Side-chain substitutions in a minibinder against ribosome-binding factor A

Our target is ribosome-binding factor A from Clostridia.

Target sequence: MAVIESEFKKALSEVISEMKDPRISGMTSVTRIEISRDLSCAKAYISVYDDEKKKKSTFETLAHAEHFIKNEIGSKISIRRLPEIRFIPDYSIEYGSRINELLKKV

Starting minibinder: MEEVKRRLREFFEEYKDIFGLSEREFERLLRELYRIVERIEEEIDDQLINDLVLYKLNEFFKYN

In silico complex, binder last:
Amino acid sequence: MAVIESEFKKALSEVISEMKDPRISGMTSVTRIEISRDLSCAKAYISVYDDEKKKKSTFETLAHAEHFIKNEIGSKISIRRLPEIRFIPDYSIEYGSRINELLKKV
Amino acid sequence: MEEVKRRLREFFEEYKDIFGLSEREFERLLRELYRIVERIEEEIDDQLINDLVLYKLNEFFKYN
């Protein structure tokens, strides 16, 4: 699983970059991929370093383009079954640290 | 604080459909977010509100 998750992560990163979609932040990173053992679902953790409006448009665009993105990944990697992709927000180390500090105070 | 909660709901409502949350999931997570913001001592701006929503969604999908 670690090998296929790494290949999927690379392919997803390439597809997002190749889309050149102005609604997607240029500071978007795929940080981690978790693929189910039956290959039915892939959780794609996405970090976006931008203002709140751009973060929202990025996730909205990725969600709406899931089918296109999935098909593009299928052309880049050899995988027995092409999973459905769920895009999940991942917090940056910077923002995660701030939230963790706030939560410690409360 | 009521203004912060109003803005929090507004921001989270926009993400509800993006991430496919049911009404029950949305309301549960929103109540959890209300509890968090009630305990924050510093100024809560739109960027922090948006980051808190994304943090909660990450937590939810990571473990569900």

All the structures and outcomes we discuss are computed predictions, and none comes from a laboratory measurement.

Variant 1. We begin with Asp46Asn, in the binder's third helix, where the aspartate lies close to the target's Glu52. The substitution is predicted to be helpful, and this variant becomes our template, the best design so far and the one we build on. Asn46 only grazes Glu52, so the benefit probably comes from removing the repulsion between neighboring negative charges.

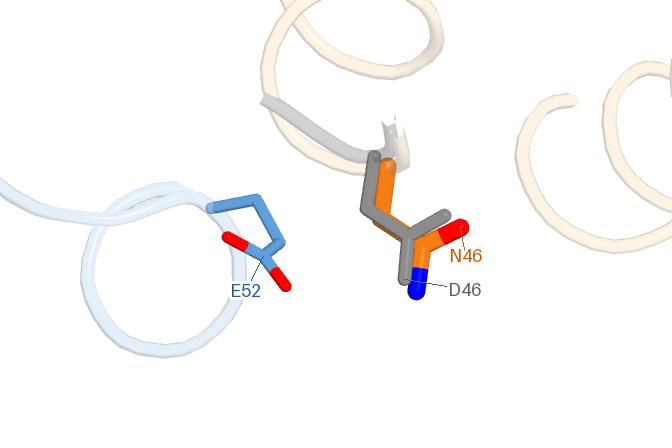
Asp46Asn beside the target's Glu52, with the old side chain in gray, the new one in orange and target residues in blue. Dashes in these pictures mark polar contacts in a single prediction; the text follows the consensus of the predictions, so the two can differ.

Variant 2. Asn50Val/Val53Ile changes the same helix. Asn50 rests against the target's Glu52, while Val53 has no lasting contact with the target. The modelled interface improves, and both substitutions enter the template. Val50 still meets Glu52, and Ile53 stays out of contact. Elsewhere, the binder's Asn46 and Gln47 settle against Glu52 as its Phe11 lets go, and its Tyr15 gains a hydrogen bond to the backbone of the target's Lys56. The helices may be seated better, but we cannot credit either substitution alone.

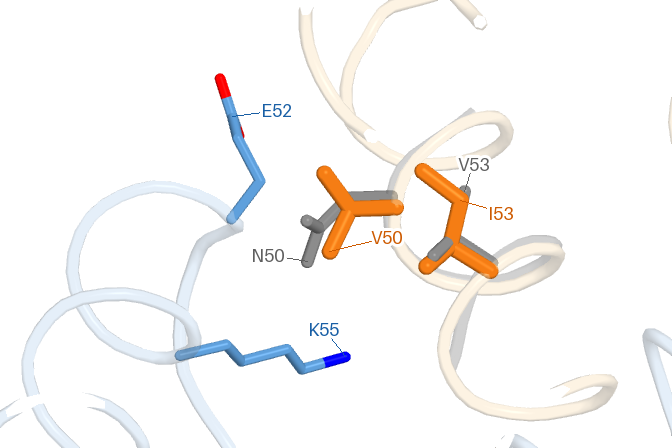
Asn50Val/Val53Ile, with the target's Glu52 and Lys55.

Variant 3. Next is Glu42Asp/Tyr55Ala. Glu42, in a binder loop, touches the target's Leu102, and Tyr55, in the third helix, lies against the target's Tyr91, Ile99 and Leu103. The result is a large predicted loss, so we keep the template. No reliable bound arrangement emerges. Stripping the ring from a hydrophobic patch is a plausible cause, though the shorter acid at 42 could contribute.

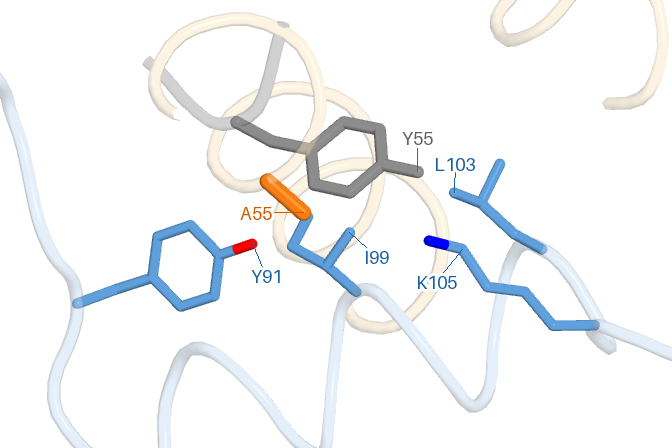
Tyr55Ala laid onto the earlier design's pose, with the target's Tyr91, Ile99, Leu103 and Lys105.

Variant 4. Now consider Ile18Thr/Leu54Arg. Ile18, in the binder's first helix, contacts the target's Lys56, Phe59 and Glu60; Leu54, in the third, contacts its Lys55, Phe59 and Pro89. This pair is expected to hurt badly and is dropped. The binder's position becomes uncertain. Both substitutions put polar groups where hydrocarbon covered Phe59, and either might be responsible.

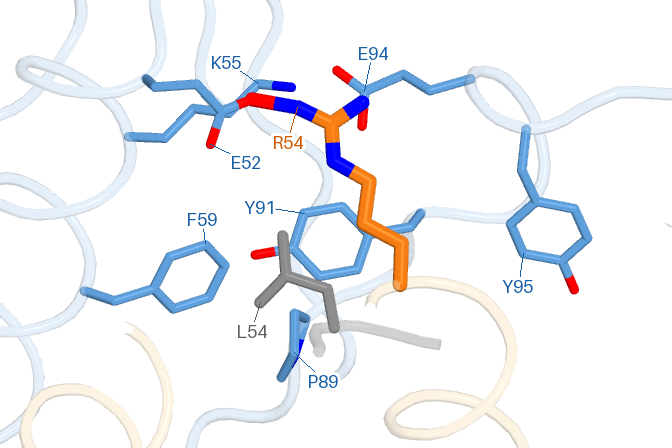
The Leu54Arg site, with target residues including Lys55, Phe59 and Pro89.

Variant 5. Phe61Met lies near the end of the third helix. The phenylalanine leans on Arg86 and Ile88 in a target strand and makes a backbone hydrogen bond with the target's Lys43. Here we have a predicted gain, which we carry forward. Met61 keeps Ile88 and the hydrogen bond but gives up Arg86. The binder's Lys62 adds a backbone hydrogen bond with Lys43, while its Asn46 leaves the target's Glu52. Perhaps the flexible methionine lets the helix end sit closer to the strands.

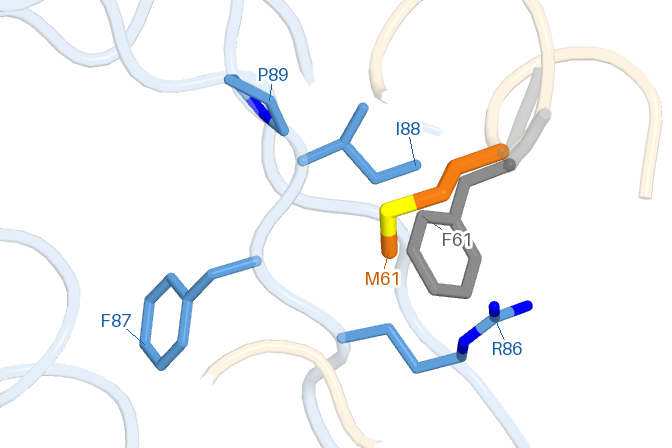
Phe61Met beside the target's Arg86, Phe87, Ile88 and Pro89.

Variant 6. Glu14Arg/Phe19Thr takes us to the first helix. Glu14 forms a salt bridge with the target's Lys56, and Phe19 nestles among the target's Phe59, Phe87 and Pro89. The pair is predicted to destabilize the complex severely, and the template stands. There is no dependable placement to inspect. Arginine would face a like charge and threonine would leave a hydrophobic site underfilled, but we cannot separate the two effects.

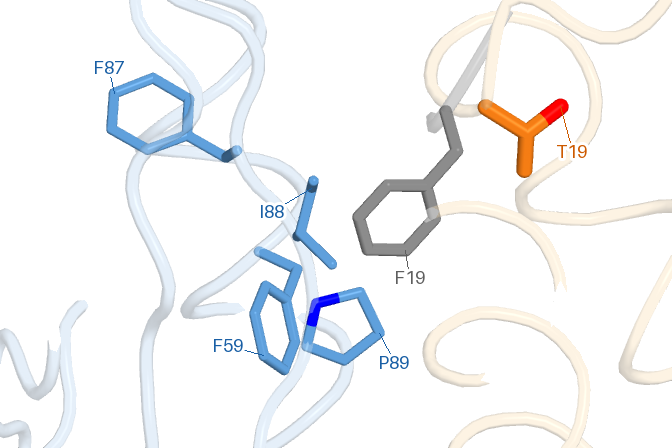
Phe19Thr laid onto the earlier design's pose, with the target's Phe59, Phe87, Ile88 and Pro89.

Variant 7. In the second helix we have Arg39Gln, where the arginine touches the target's last residue, Val106. The substitution is predicted to be harmless but no real advance, so Arg39 stays. Glutamine reaches the same valine, which suggests that this contact does not need a positive charge.

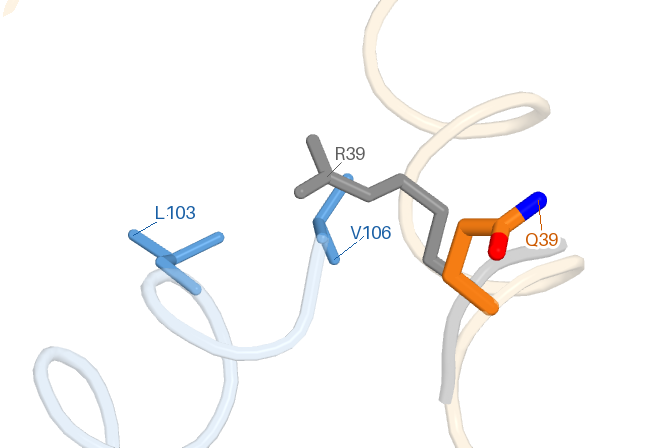
Arg39Gln near the target's Leu103 and Val106.

Variant 8. Leu57Ala shortens a third-helix side chain that rests on the target's Pro89. The modelled interface is about as good as before, and we retain the leucine. Alanine still touches Pro89, so the outer part of the leucine apparently adds little.

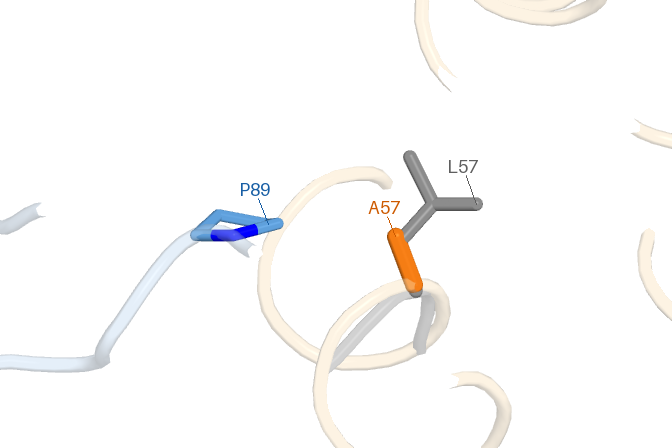
Leu57Ala next to the target's Pro89.

Variant 9. Leu54Tyr/Asn58Tyr brings two rings into the third helix. Leu54 contacts the target's Phe59 and Pro89, while Asn58 hydrogen-bonds to the Pro89 backbone and touches the target's Tyr91. The modelled interface deteriorates sharply, and neither is kept. Tyr54 hydrogen-bonds to the target's Glu52 and meets Lys55 and Pro89, but leaves Phe59. Tyr58 lies against the target's Tyr45, Asp90 and Tyr91 without the old hydrogen bond. The binder's Tyr15 also loses its bond to the target's Lys56. Despite fresh contacts here and elsewhere, the bulky rings seem to disturb the fit.

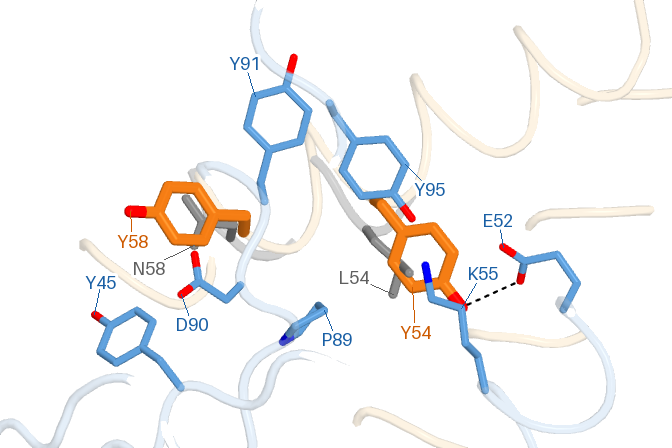
Leu54Tyr/Asn58Tyr, with target residues including Tyr45, Glu52, Pro89 and Tyr91.

Variant 10. With Tyr55Thr we change only the third-helix ring that spans the target's Tyr91, Ile99 and Leu103. This is predicted to be very harmful, so the tyrosine remains. The binder no longer finds a well-defined position. Threonine is probably too short to cover the patch, which strengthens our suspicion of the alanine in variant 3.

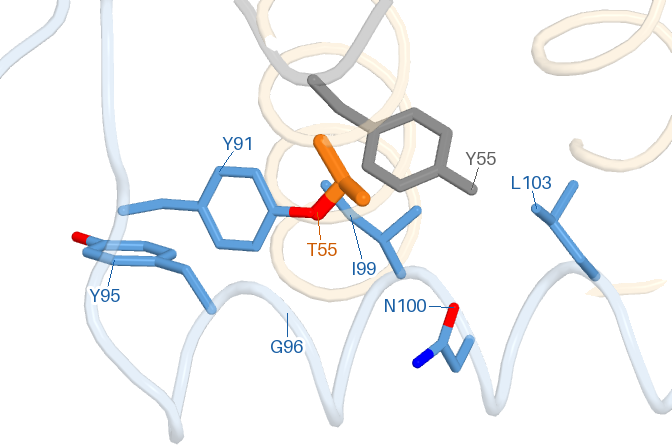
Tyr55Thr laid onto the earlier design's pose, with target residues including Tyr91, Ile99 and Leu103.

Variant 11. Val50Glu/Leu54Tyr alters the third helix where Val50 meets the target's Glu52 and Leu54 meets its Phe59 and Pro89. We see a large predicted loss and discard the pair. Glu50 forms a salt bridge with the target's Lys56 but brings negative charge up to Glu52, which the binder's Asp51 now approaches too. Tyr54 again abandons Phe59, and the binder's Tyr15 again loses its hydrogen bond. That echo of variant 9 points toward Tyr54, although we have not seen it alone and charge repulsion may share the blame.

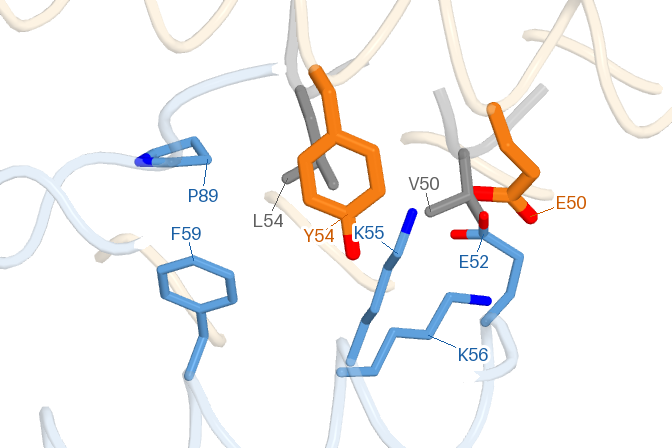
Val50Glu/Leu54Tyr, with the target's Glu52, Lys55, Lys56, Phe59 and Pro89.

Variant 12. Tyr15Gln replaces the first-helix tyrosine that lies along the target's Lys56 and hydrogen-bonds to its backbone. The substitution is expected to hurt a great deal, and the template is unchanged. Gln15 hardly reaches Lys56, the hydrogen bond is gone, and the binder's Ile18 slips off the target's Phe59. A polar tip is evidently not enough; the ring's reach and broad face probably help hold this helix in place.

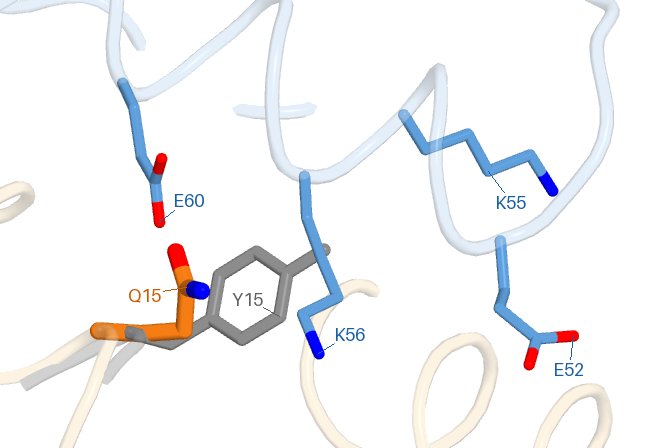
Tyr15Gln, with the target's Glu52, Lys55, Lys56 and Glu60.

Variant 13. Tyr55Phe removes the hydroxyl from the binder ring that contacts the target's Tyr91, Ile99 and Leu103. The effect is predicted to be neutral, so we continue with tyrosine. Phe55 keeps these partners and shows a backbone hydrogen bond with Tyr91, and the binder's Asn46 returns to the target's Glu52. Comparing this with threonine, we infer that the ring matters and the hydroxyl is dispensable.

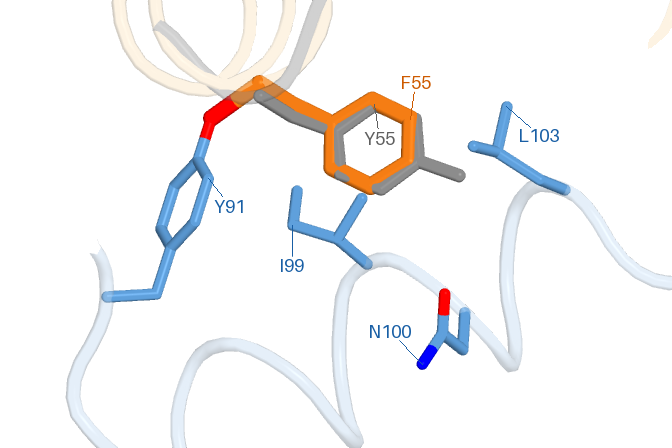
Tyr55Phe among the target's Tyr91, Ile99, Asn100 and Leu103.

Variant 14. Arg39His/Leu52Arg involves the binder's second and third helices, where Arg39 touches the target's Val106 and Leu52 touches its Ile99. The pair is predicted to destabilize the complex greatly and is set aside. No convincing complex is modelled. Since position 39 accepts glutamine, a charge against the hydrophobic Ile99 is the likelier culprit, though histidine is not cleared.

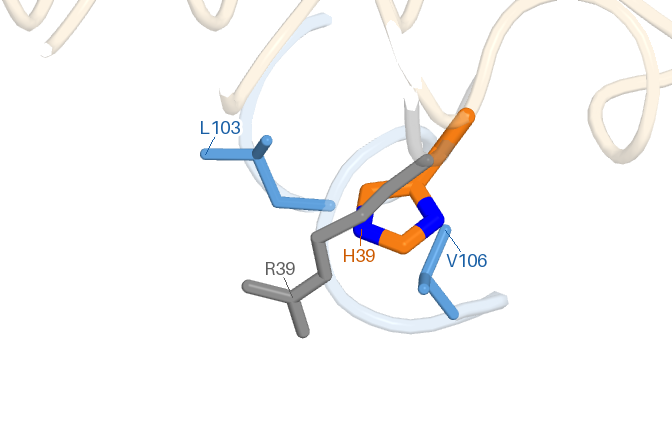
Arg39His laid onto the earlier design's pose, with the target's Leu103 and Val106.

Variant 15. Lys62Leu sits at the end of the third helix, where the lysine lies against the target's Tyr45 and makes a backbone hydrogen bond with its Lys43. The modelled interface deteriorates markedly, so Lys62 stays. Leucine still touches Tyr45, but the hydrogen bond disappears and the binder's Leu57 leaves the target's Pro89. The helix end may have shifted, though the contacts do not tell us why.

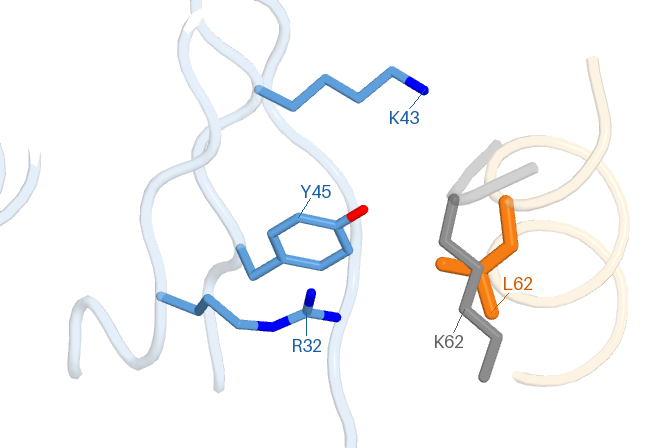
Lys62Leu, with the target's Arg32, Lys43 and Tyr45.

Variant 16. Tyr55Arg puts a long, charged side chain in place of the binder ring that covers the target's Tyr91, Ile99 and Leu103. It is predicted to be highly harmful, and we do not adopt it. The binder's placement is again unresolved. Length apparently cannot replace a flat, nonpolar face, and burying a charge here would be costly.

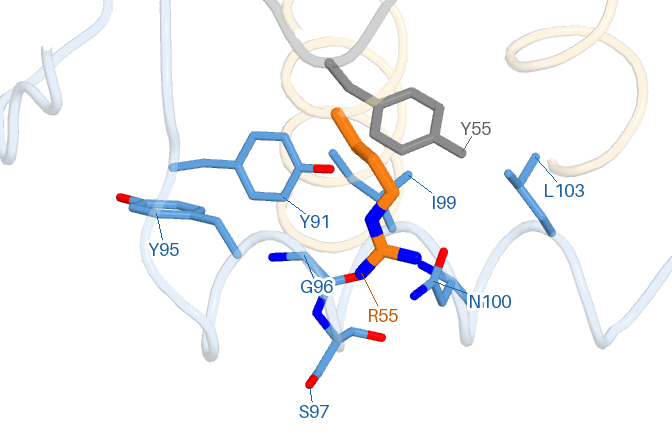
Tyr55Arg laid onto the earlier design's pose, with target residues including Tyr91, Ile99 and Leu103.

Variant 17. Here Leu54Arg appears by itself, replacing the third-helix leucine that sits against the target's Phe59 and Pro89. The predicted loss is large, and the template holds. We get no trustworthy bound structure, probably because a charge suits neither that hydrophobic site nor the target's nearby Lys55. This substitution alone could account for variant 4, leaving the effect of Ile18Thr unknown.

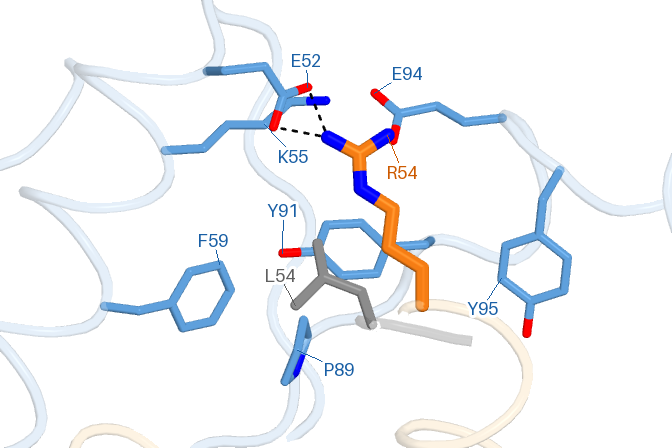
Leu54Arg, with target residues including Lys55, Phe59, Pro89 and Tyr91.

Variant 18. Phe19Leu exchanges one hydrophobic residue for another in the first helix, where the ring contacts the target's Phe59, Phe87 and Pro89. It is expected to hurt substantially, so we keep Phe19. Leucine reaches only Pro89, and the binder's Leu54 loses the target's Phe59 as well. The site seems to need the ring's size and shape, both to meet the target's phenylalanines and to support neighboring contacts.

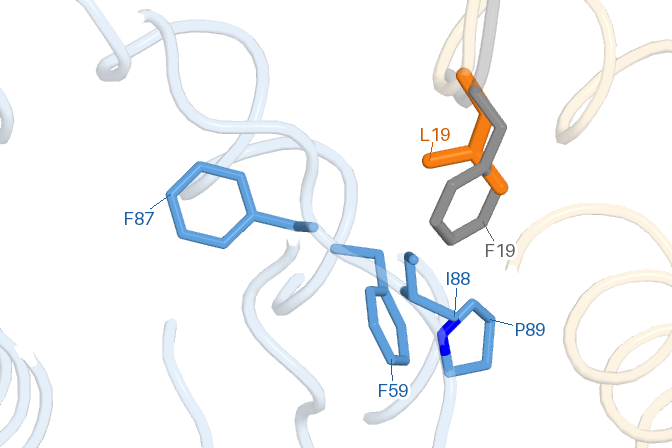
Phe19Leu beside the target's Phe59, Phe87, Ile88 and Pro89.

The best design overall is therefore variant 5, carrying Asp46Asn/Asn50Val/Val53Ile/Phe61Met. It is predicted to be far better than the start, and its interface is modelled with confidence.

Final sequence: MEEVKRRLREFFEEYKDIFGLSEREFERLLRELYRIVERIEEEIDNQLIVDLILYKLNEFMKYN

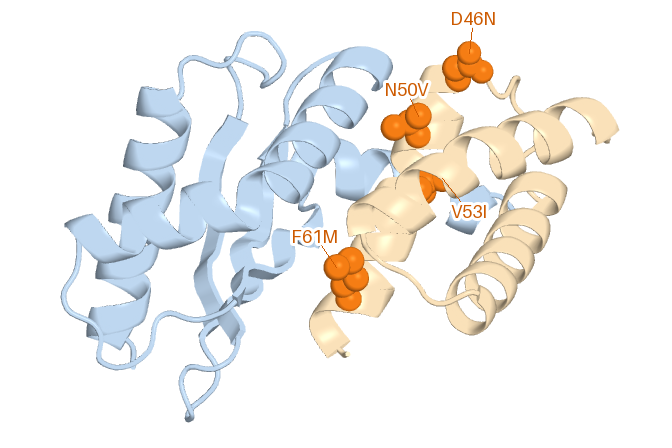
The final complex, with the target in pale blue, the binder in pale orange and side chains that differ from the start as orange spheres.

So what does this target want? The predictions favor close coverage of two hydrophobic patches. At the target's Phe59, Phe87 and Pro89, they favor the binder's aromatic Phe19 and aliphatic Leu54, with Ile18 alongside. At the target's Tyr91, Ile99 and Leu103, they favor a ring at binder position 55, either tyrosine or phenylalanine, with Leu52 nearby.

Around those patches, they favor the binder's Tyr15 reaching the backbone of the target's Lys56, and Met61 and Lys62 making backbone hydrogen bonds with the target's Lys43. The binder's Glu14 salt bridge and Asn58 hydrogen bond also look worth keeping, although neither was changed alone. Near the target's Glu52, they favor uncharged residues at binder position 46 and, less certainly, 50. Binder positions 39 and 57 have some latitude, accepting glutamine and alanine respectively.

Finally, the predictions argue against giving up the rings at binder positions 15, 19 and 55, putting charge into either hydrophobic patch, replacing Lys62 with leucine and, more tentatively, crowding position 54 with tyrosine.